A tyrosine on a target helix was the landmark of this site, touched in the starting model by the binder's N-terminus and by its first and third helices. The target was a contact-dependent growth inhibition system immunity protein from Streptomyces virginiae, or possibly one domain of it.

Target sequence: MTRPCCSTEREAGSRTVGTIPGPAPEPADLRTLITQYVGLPYVLPLAVRLLLEEPMLDSYFYAGDLLLAVLGRPESVWVLLPGLREGLMAVVAGLSEEELAELRTYEPAVRWG

The starting design, a three-helix minibinder of 63 residues: PSEEQIRKSAEIFREYLENNKNPKEAEKLYNRLKRLAKKYSDPPFKKFFYIIIKIFEEFLAKQ

Backbone model:
């Protein structure tokens, strides 16, 4: 009694997940918009969402470059967007001492809270 | 983007442009934004970039 075994090749389709189109801009383009003050009420929440998942995201230049671009916005911006400050503080609270030290080598005057 | 996000974006960007009135740097930024608008033509960003480009064109016309 022989059993055929020519079925059941389960292929994990990982490509499907990686190709789902999101309308979100690439991190490098988000950083460009943020540093040029373009659409901050719209793009800053998008950037904070990315940073909550990946605080040291390398958008193009170095690990943490997007986070520093966001943190570097003046207080006048945060006054206009108060709800977003809590999200940003949560990102910073998740950083290790080593990550904080690395960020300070690029921007020694960064305000954390 | 919400109407409030659009209005606040316009307010912040107009103020930034007024305070940075170097015509050559403004033209470079305008060209860069036009490239981004073509790259991000999907509905949520299409409207956003359309409005930003209009604000910039109003600023350039005042020069």
């Amino acid at each position: 009694m022989t059993r055929p075994c020519c079925s059941t090749e389960r292929e994990a389709g990982s490509r499907t997940v990686g190709t789902i189109p999101g309308p979100a801009p690439e991190p490098a383009d988000l950083r460009t918009l943020i540093t040029q003050y373009v659409g901050l009420p719209y793009v800053l929440p998008l950037a904070v969402r990315l940073l909550l998942e990946e605080p040291m995201l390398d958008s193009y230049f170095y690990a943490g470059d997007l986070l520093l671009a966001v943190l570097g916005r003046p207080e006048s911006v945060w006054v206009l967007l108060p709800g977003l400050r809590e999200g940003l503080m949560a990102v910073v609270a998740g950083l290790s001492e080593e990550e904080l030290a690395e960020l300070r080598t690029y921007e020694p005057a960064v305000r954390w809270g | 983007p919400s109407e409030e996000q659009i209005r606040k974006s316009a307010e912040i960007f107009r103020e930034y442009l007024e305070n940075n009135k170097n015509p050559k740097e403004a033209e470079k930024l305008y060209n860069r934004l036009k490239r981004l608008a073509k790259k991000y033509s999907d509905p949520p960003f299409k409207k956003f970039f359309y409005i930003i480009i209009k604000i910039f064109e109003e600023f350039l016309a005042k020069q």

Every structure described here, like every gain, loss or tie, was computed rather than measured. Each round edited the baseline, meaning the best design up to that point, and was judged against it.

Round 1 made p.Pro44Lys in the binder's third helix, where the proline had rested on target Pro23. The prediction: a worse binder, so the baseline stood. Lysine only grazed target Tyr42, and neighbouring binder Phe45 also lost Pro23. The edit may have disturbed local packing without supplying a firm replacement.

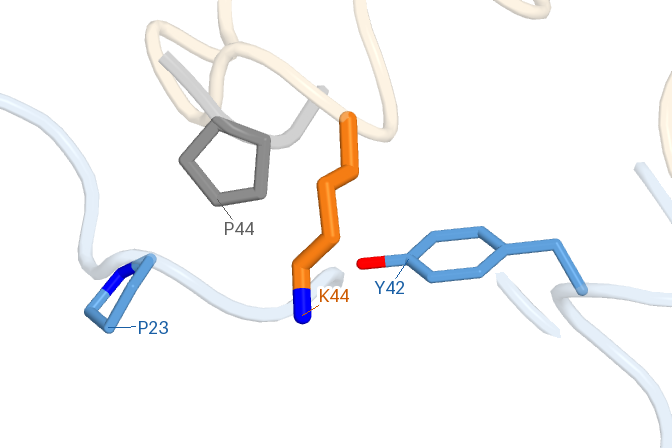
The p.Pro44Lys edit beside target Pro23 and Tyr42, with the old side chain gray, the new one orange and target residues blue. The close-ups each come from a single predicted structure, whose polar contacts are dashed; some don't hold up in repeat predictions, and the text doesn't count them.

Round 2 combined p.Ser9Gly and p.Tyr16Lys in the first helix with p.Phe48Ser in the third. On the target, serine had touched Gly39, tyrosine Gln36 and Tyr37, and phenylalanine Val38, Gly39 and Tyr42. Per the model, the set probably left recognition intact, and the baseline stayed. The pose shifted: Gly9 made little contact, Lys16 kept its partners and hydrogen-bonded to target Gln36, and Ser48 retained only target Tyr42. New polar contacts may have offset the lost packing.

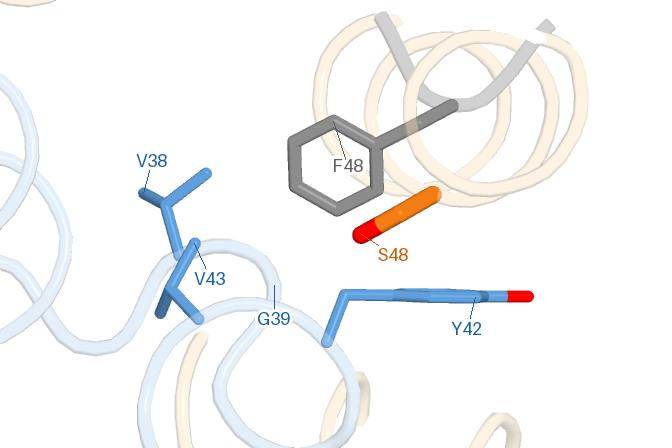
The p.Phe48Ser edit with target Val38, Gly39, Tyr42 and Val43.

Round 3 tried p.Leu36Asn, p.Lys39Arg and p.Phe45Trp. In the second helix, leucine had lain against target Asp29 and Leu33, and lysine had formed salt bridges with target Glu26 and Asp29. Phenylalanine had nestled among target Pro23, Ala24, Pro25, Tyr42 and Leu46. Basically, the edits pushed predicted binding far downward and were discarded. No reliable pose emerged, though a polar amide and a bulkier ring might both have fitted this largely nonpolar patch badly.

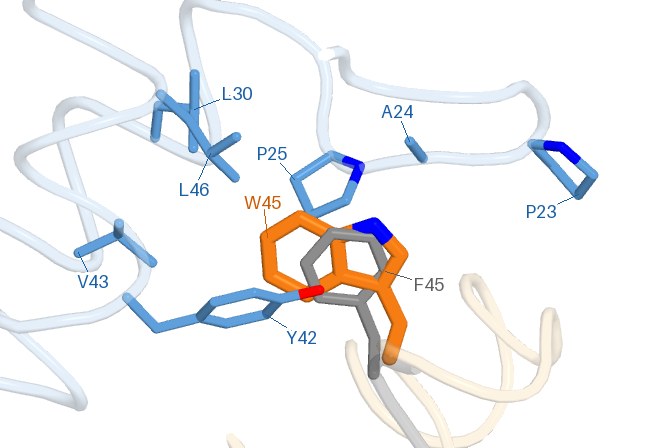
The p.Phe45Trp edit among target residues including Pro23, Pro25, Tyr42 and Leu46.

Round 4 changed all three helices with p.Ile12Ala, p.Leu36Gln and p.Phe48Leu. Isoleucine had met target Pro41 and Leu80, leucine target Asp29 and Leu33, and phenylalanine target Val38, Gly39 and Tyr42. Scoring suggested much poorer predicted binding, and the baseline held. The binder could not be placed with confidence. Losing hydrophobic surface across the whole face was a plausible cause, but no single edit could be blamed.

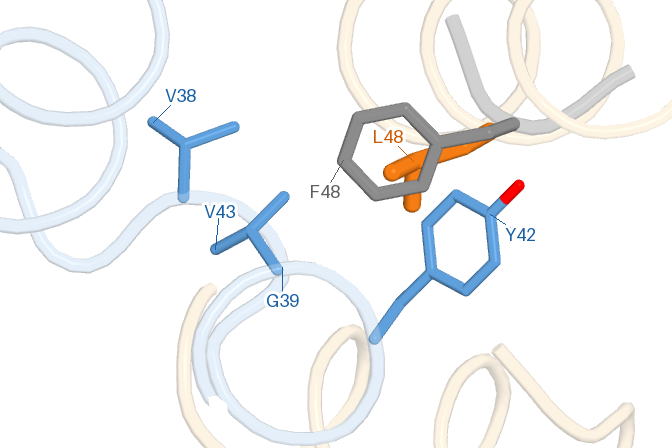
The p.Phe48Leu edit, laid onto the earlier design's pose, with target Val38, Gly39, Tyr42 and Val43.

Round 5 paired p.Phe48Arg with p.Ile52Asp, a turn apart on the third helix. Both old residues had touched target Val38, and the ring had also covered target Gly39 and Tyr42. The variant was a keeper, predicted to bind far better, and became the baseline. Arg48 lay along target Gly39 and Tyr42, while Asp52 kept target Val38 and hydrogen-bonded to the Gly39 backbone. Binder Gln5 moved its hydrogen bond from the backbone of target Pro41 to that of Leu80. Glycine leaves its backbone accessible to a carboxylate, which may explain the gain, although neither edit was tested alone.

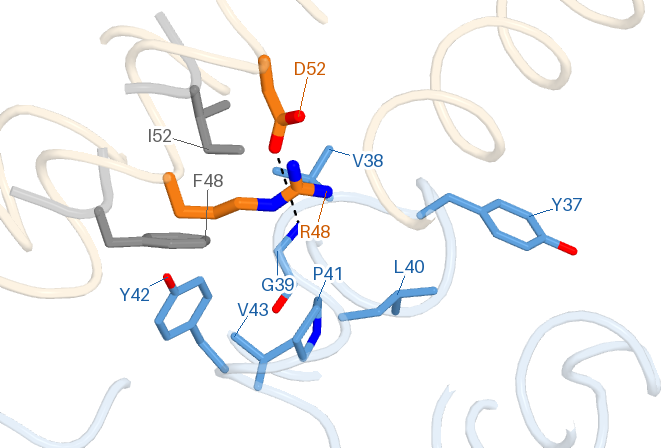
The p.Phe48Arg and p.Ile52Asp edits along target Tyr37 through Val43.

Round 6 brought p.Pro1Gln, p.Ile12Glu and p.Asp42Glu. In this baseline, proline had touched target Pro41 and Tyr42, isoleucine had leaned on target Tyr37, and the loop aspartate had brushed target Pro23. The prediction: a far worse binder, not carried forward. With no dependable pose, one could only suspect the cost of putting a charge where a hydrophobic side chain had met a ring.

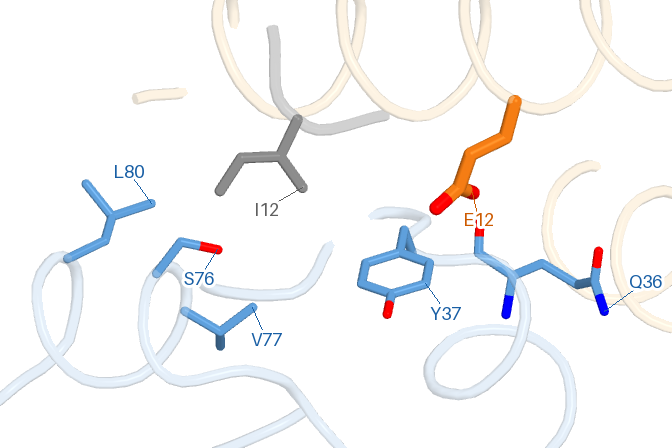
The p.Ile12Glu edit, laid onto the earlier design's pose, near target Gln36, Tyr37 and Leu80.

Round 7 made p.Gln5Phe, p.Leu33Arg and p.Asp42Glu. Glutamine had hydrogen-bonded to the backbone of target Leu80 and touched Leu81, binder Leu33 had covered target Val38, and aspartate had skimmed target Pro23. Per the model, these probably impaired recognition severely, and they were dropped. The pose was uncertain. Phenylalanine's inability to make glutamine's hydrogen bond, or a charge beside valine, could have contributed.

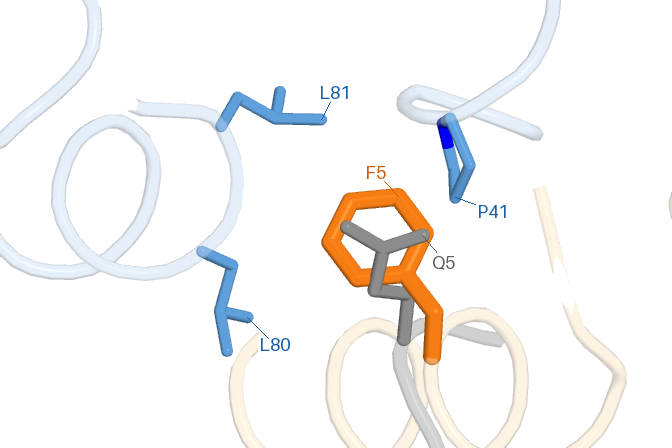
The p.Gln5Phe edit with target Pro41, Leu80 and Leu81.

Round 8 joined p.Tyr16Lys to p.Phe49Leu. Tyrosine had hydrogen-bonded to target Gln36 and lain against Tyr37, while the third-helix phenylalanine had spanned target Leu33 and Val38. The pair pushed modelled binding downward, leaving the baseline in place. Lys16 preserved the tyrosine's contacts, but Leu49 no longer reached Val38, and binder Lys21 lost its hydrogen bond to Gln36. The leucine's shorter reach seemed the likelier cause.

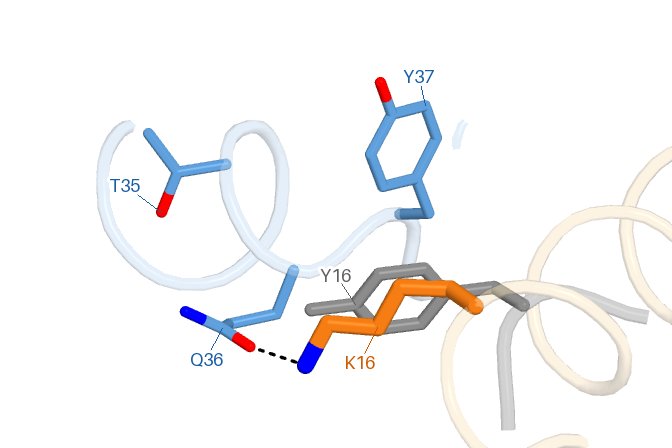
The p.Tyr16Lys edit with target Thr35, Gln36 and Tyr37.

Round 9 tested p.Tyr40Ala and p.Asp52Glu. From a binder loop, tyrosine had covered target Ala24 and Pro25 and hydrogen-bonded to target Asp29 and the Glu26 backbone. Aspartate had engaged target Val38 and Gly39. Scoring pointed to poorer predicted binding, so neither was kept. Glu52 maintained the backbone bond, whereas Ala40 had no lasting contact and binder Lys39 lost its salt bridge to Glu26. Removing the tyrosine probably loosened this end of the interface.

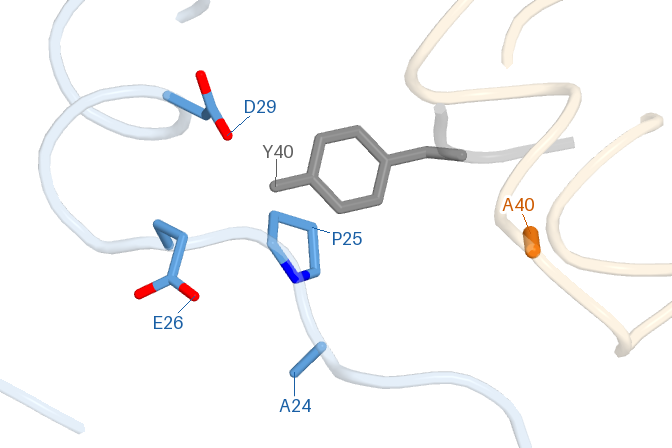
The p.Tyr40Ala edit with target Ala24, Pro25, Glu26 and Asp29.

Round 10 isolated p.Phe49Leu, replacing the ring that had bridged target Leu33 and Val38. This variant was one to drop, expected to bind worse. Leucine held only target Leu33, and binder Pro44, Phe45 and Arg48 all shed some packing. In this baseline, the larger side chain apparently helped seat the third helix.

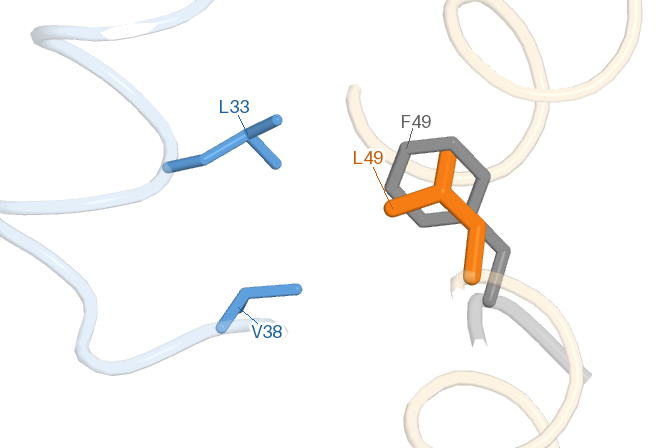
The p.Phe49Leu edit with target Leu33 and Val38.

Round 11 combined p.Ile12Trp and p.Arg48Lys, where isoleucine had touched target Tyr37 and arginine target Gly39 and Tyr42. The computed result: a much worse binder, and no change of baseline. Tryptophan spread over target Tyr37, Leu40, Val77 and Leu80, but Lys48 lost Gly39, and binder Asp52 and Lys21 lost their hydrogen bonds to the target. The extra packing seemingly could not repay those losses.

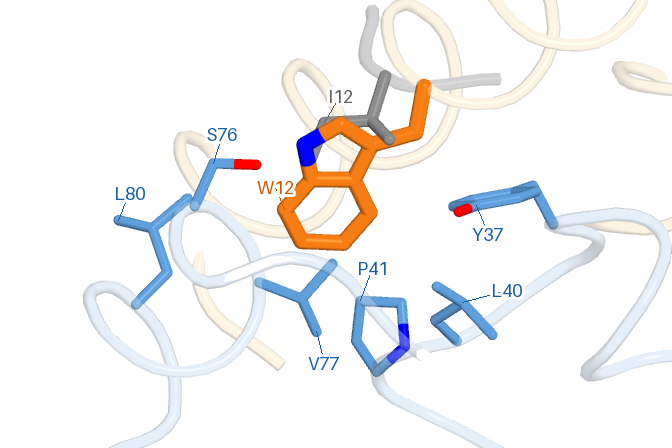
The p.Ile12Trp edit among target residues including Tyr37, Leu40, Val77 and Leu80.

Round 12 made p.Gln5Asp and p.Arg48Ile. Glutamine had hydrogen-bonded to the target Leu80 backbone, and arginine had rested on target Gly39 and Tyr42. Per the model, recognition probably suffered greatly, and the pair was set aside. There was no trustworthy pose to inspect. Aspartate cannot normally donate a hydrogen bond to a backbone carbonyl, and isoleucine lacks arginine's reach, so either might have mattered.

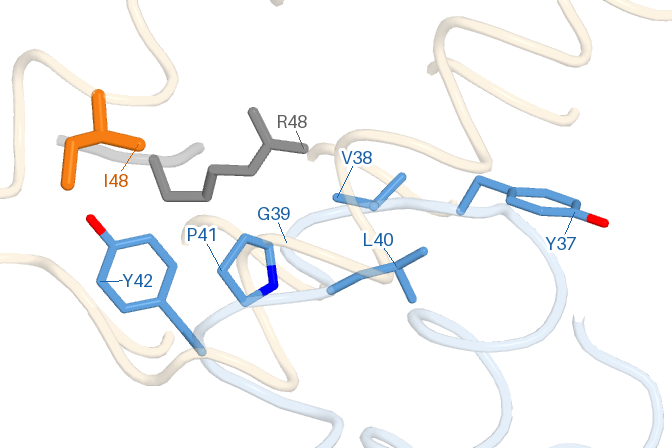
The p.Arg48Ile edit, laid onto the earlier design's pose, along target Tyr37 through Tyr42.

Round 13 made p.Phe56Ile, further along the third helix, where the ring had no consistent target contact. Basically, it pushed predicted binding upward, and it entered the baseline. Isoleucine made no steady contact either, and binder Gln5 slipped off target Leu81. The contacts did not explain the gain.

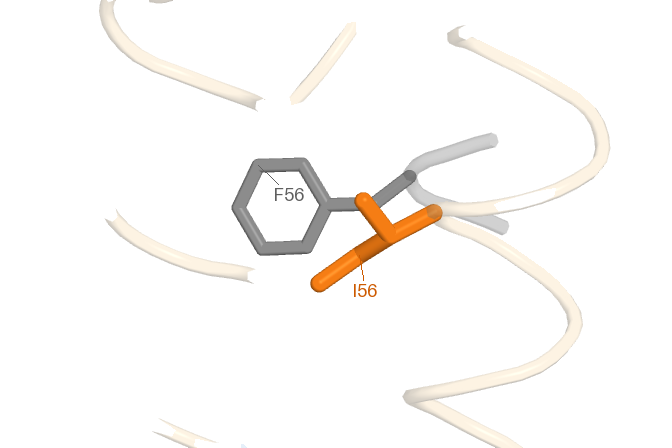
The p.Phe56Ile edit, with no target residue near enough to draw.

Round 14 altered the third helix with p.Pro44Glu, p.Arg48Phe and p.Phe49Leu. By then proline had no stable partner, arginine touched only target Tyr42, and phenylalanine still spanned target Leu33 and Val38. Scoring suggested better predicted binding, and all three were carried forward. Glu44 leaned on target Tyr42, Phe48 covered target Gly39, Pro41 and Tyr42, and Leu49 kept target Leu33. Binder Asp42 gained a hydrogen bond to Tyr42, and binder Phe45 reached target Leu33. Fuller engagement of the tyrosine may have outweighed a leucine that had been unfavorable alone.

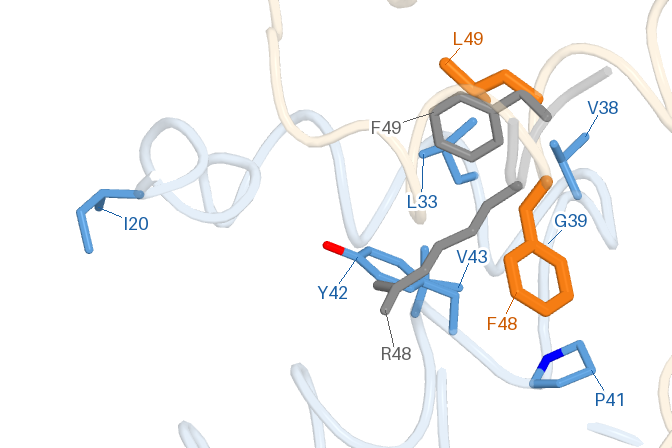
The p.Arg48Phe and p.Phe49Leu edits near target Leu33, Val38, Gly39, Pro41 and Tyr42.

Round 15 tried p.Lys21Gln, p.Leu29His and p.Tyr40Ile. The loop lysine had hydrogen-bonded to target Gln36, which the second-helix leucine also touched, and tyrosine had held target Ala24, Pro25, Glu26 and Asp29. The variant was a drop, predicted to bind far worse. Gln21 and His29 both kept Gln36, but Ile40 merely brushed target Pro23 and Pro25, and the salt bridge from binder Lys39 to Glu26 vanished again. The parallel with alanine implicated the missing ring and hydrogen bonds.

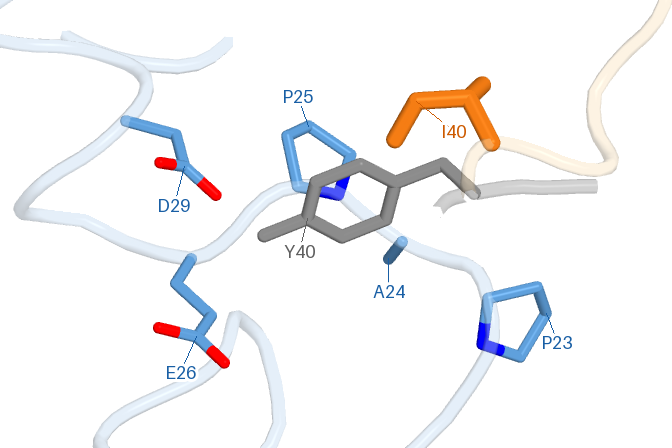
The p.Tyr40Ile edit with target Pro23 through Glu26 and Asp29.

Round 16 grouped p.Lys8Gln, p.Phe13Gly and p.Phe45Tyr. Binder Lys8 had touched target Leu80, Phe13 target Tyr37 and Val38, and Phe45 target Pro25, Leu33 and Tyr42. The prediction: a worse binder, so the baseline remained. Gln8 and Tyr45 kept those partners, but Gly13 scarcely reached Tyr37, and binder Tyr16 lost its hydrogen bond to target Gln36. Glycine probably left a gap and may have weakened the first helix.

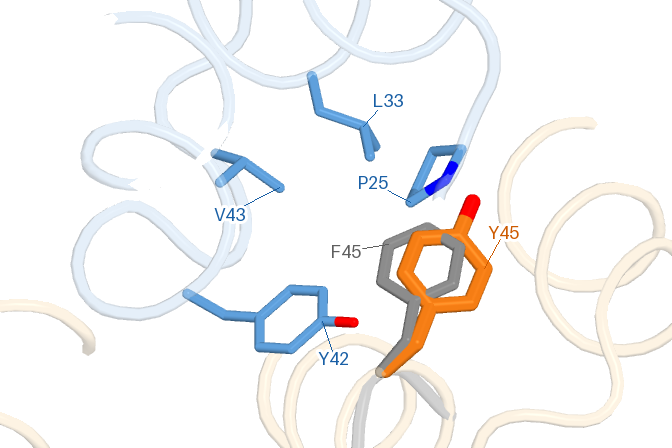
The p.Phe45Tyr edit with target Pro25, Leu33, Tyr42 and Val43.

Round 17 paired p.Lys21Ser with p.Leu33Tyr. Lysine had hydrogen-bonded to target Gln36, and leucine had sat against target Val38. Per the model, the pair probably impaired recognition, and it was not retained. Ser21 fell out of contact. Tyr33 touched target Leu33 and Val38 and hydrogen-bonded to Gln36, but binder Leu29 lost Gln36 and binder Arg32 lost target Thr32. The larger ring may have gained its contacts at its neighbours' expense.

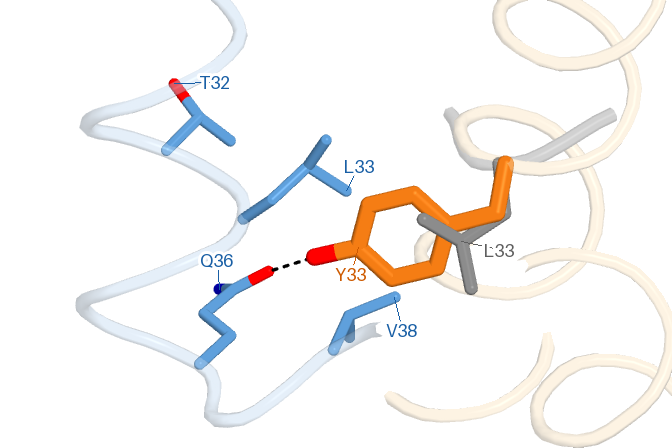
The p.Leu33Tyr edit with target Thr32, Leu33, Gln36 and Val38.

Round 18 took p.Tyr16Lys alone, where tyrosine had lain on target Gln36 and Tyr37 and hydrogen-bonded to the former. It pushed predicted binding essentially nowhere, and the baseline kept tyrosine. Lysine reproduced those contacts, although binder Lys21 lost its own bond to Gln36. A long side chain with a donor at its tip appeared sufficient.

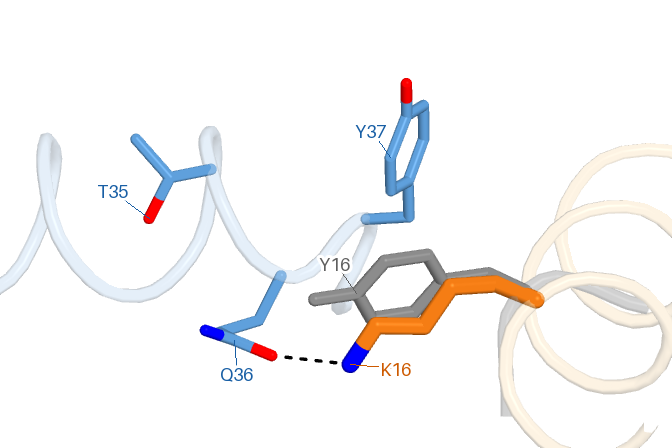
The p.Tyr16Lys edit beside target Thr35, Gln36 and Tyr37.

Round 19 made p.Phe48Leu, where the ring had covered target Gly39, Pro41 and Tyr42. Scoring suggested roughly unchanged predicted binding, so phenylalanine stayed. Leucine gave up Pro41 but kept the others, and binder Asp42 added packing against target Tyr42. An aromatic ring seemed optional here.

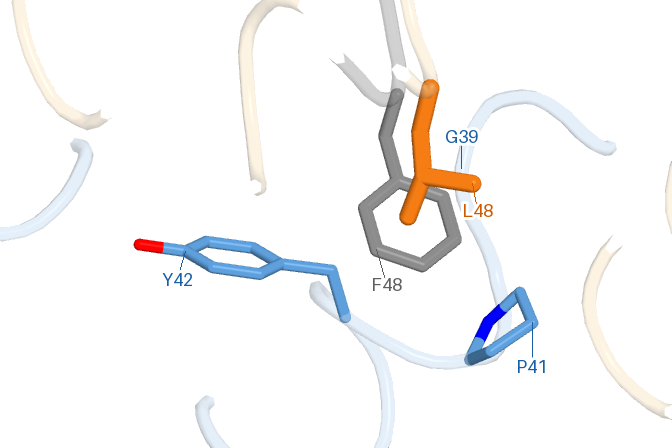
The p.Phe48Leu edit with target Gly39, Pro41 and Tyr42.

The best design overall was the round 14 variant, which ranked far above the start and had a confidently predicted interface. It differed from the start by p.Pro44Glu, p.Phe49Leu, p.Ile52Asp and p.Phe56Ile, position 48 having returned to phenylalanine.

Its sequence: PSEEQIRKSAEIFREYLENNKNPKEAEKLYNRLKRLAKKYSDPEFKKFLYIDIKIIEEFLAKQ

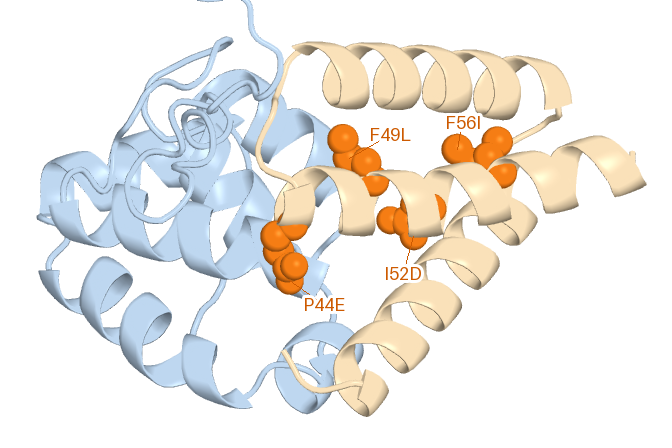
The whole final complex, with the target pale blue, the binder pale orange and side chains that differ from the start as orange spheres.

Taken together, the predictions favored a hydrophobic face held in place by hydrogen bonds to the target backbone. Those bonds ran from binder Asp52 to target Gly39, from Tyr40 to target Glu26, and from Gln5 to target Leu80, while binder Lys39 paired with the target's acidic Glu26 and Asp29. The preferred packing residues on the binder were Ile12, Phe13, Leu33, Leu36 and Phe45, spread over target Pro25, Leu33, Tyr37, Val38 and Tyr42. All these preferences were inferred from grouped edits.

Around target Tyr42, the predictions favored binder Asp42 and Glu44 together with phenylalanine or leucine at 48. Binder position 16 accepted tyrosine or lysine, and position 56 did better with isoleucine for no visible reason. Phenylalanine beat leucine at 49 in the only direct comparison, even though the best design carried leucine. The changes to avoid, by these estimates, were stripping the tyrosine from binder position 40, giving up the backbone hydrogen bonds, and placing charged, very small or oversized side chains in the hydrophobic face.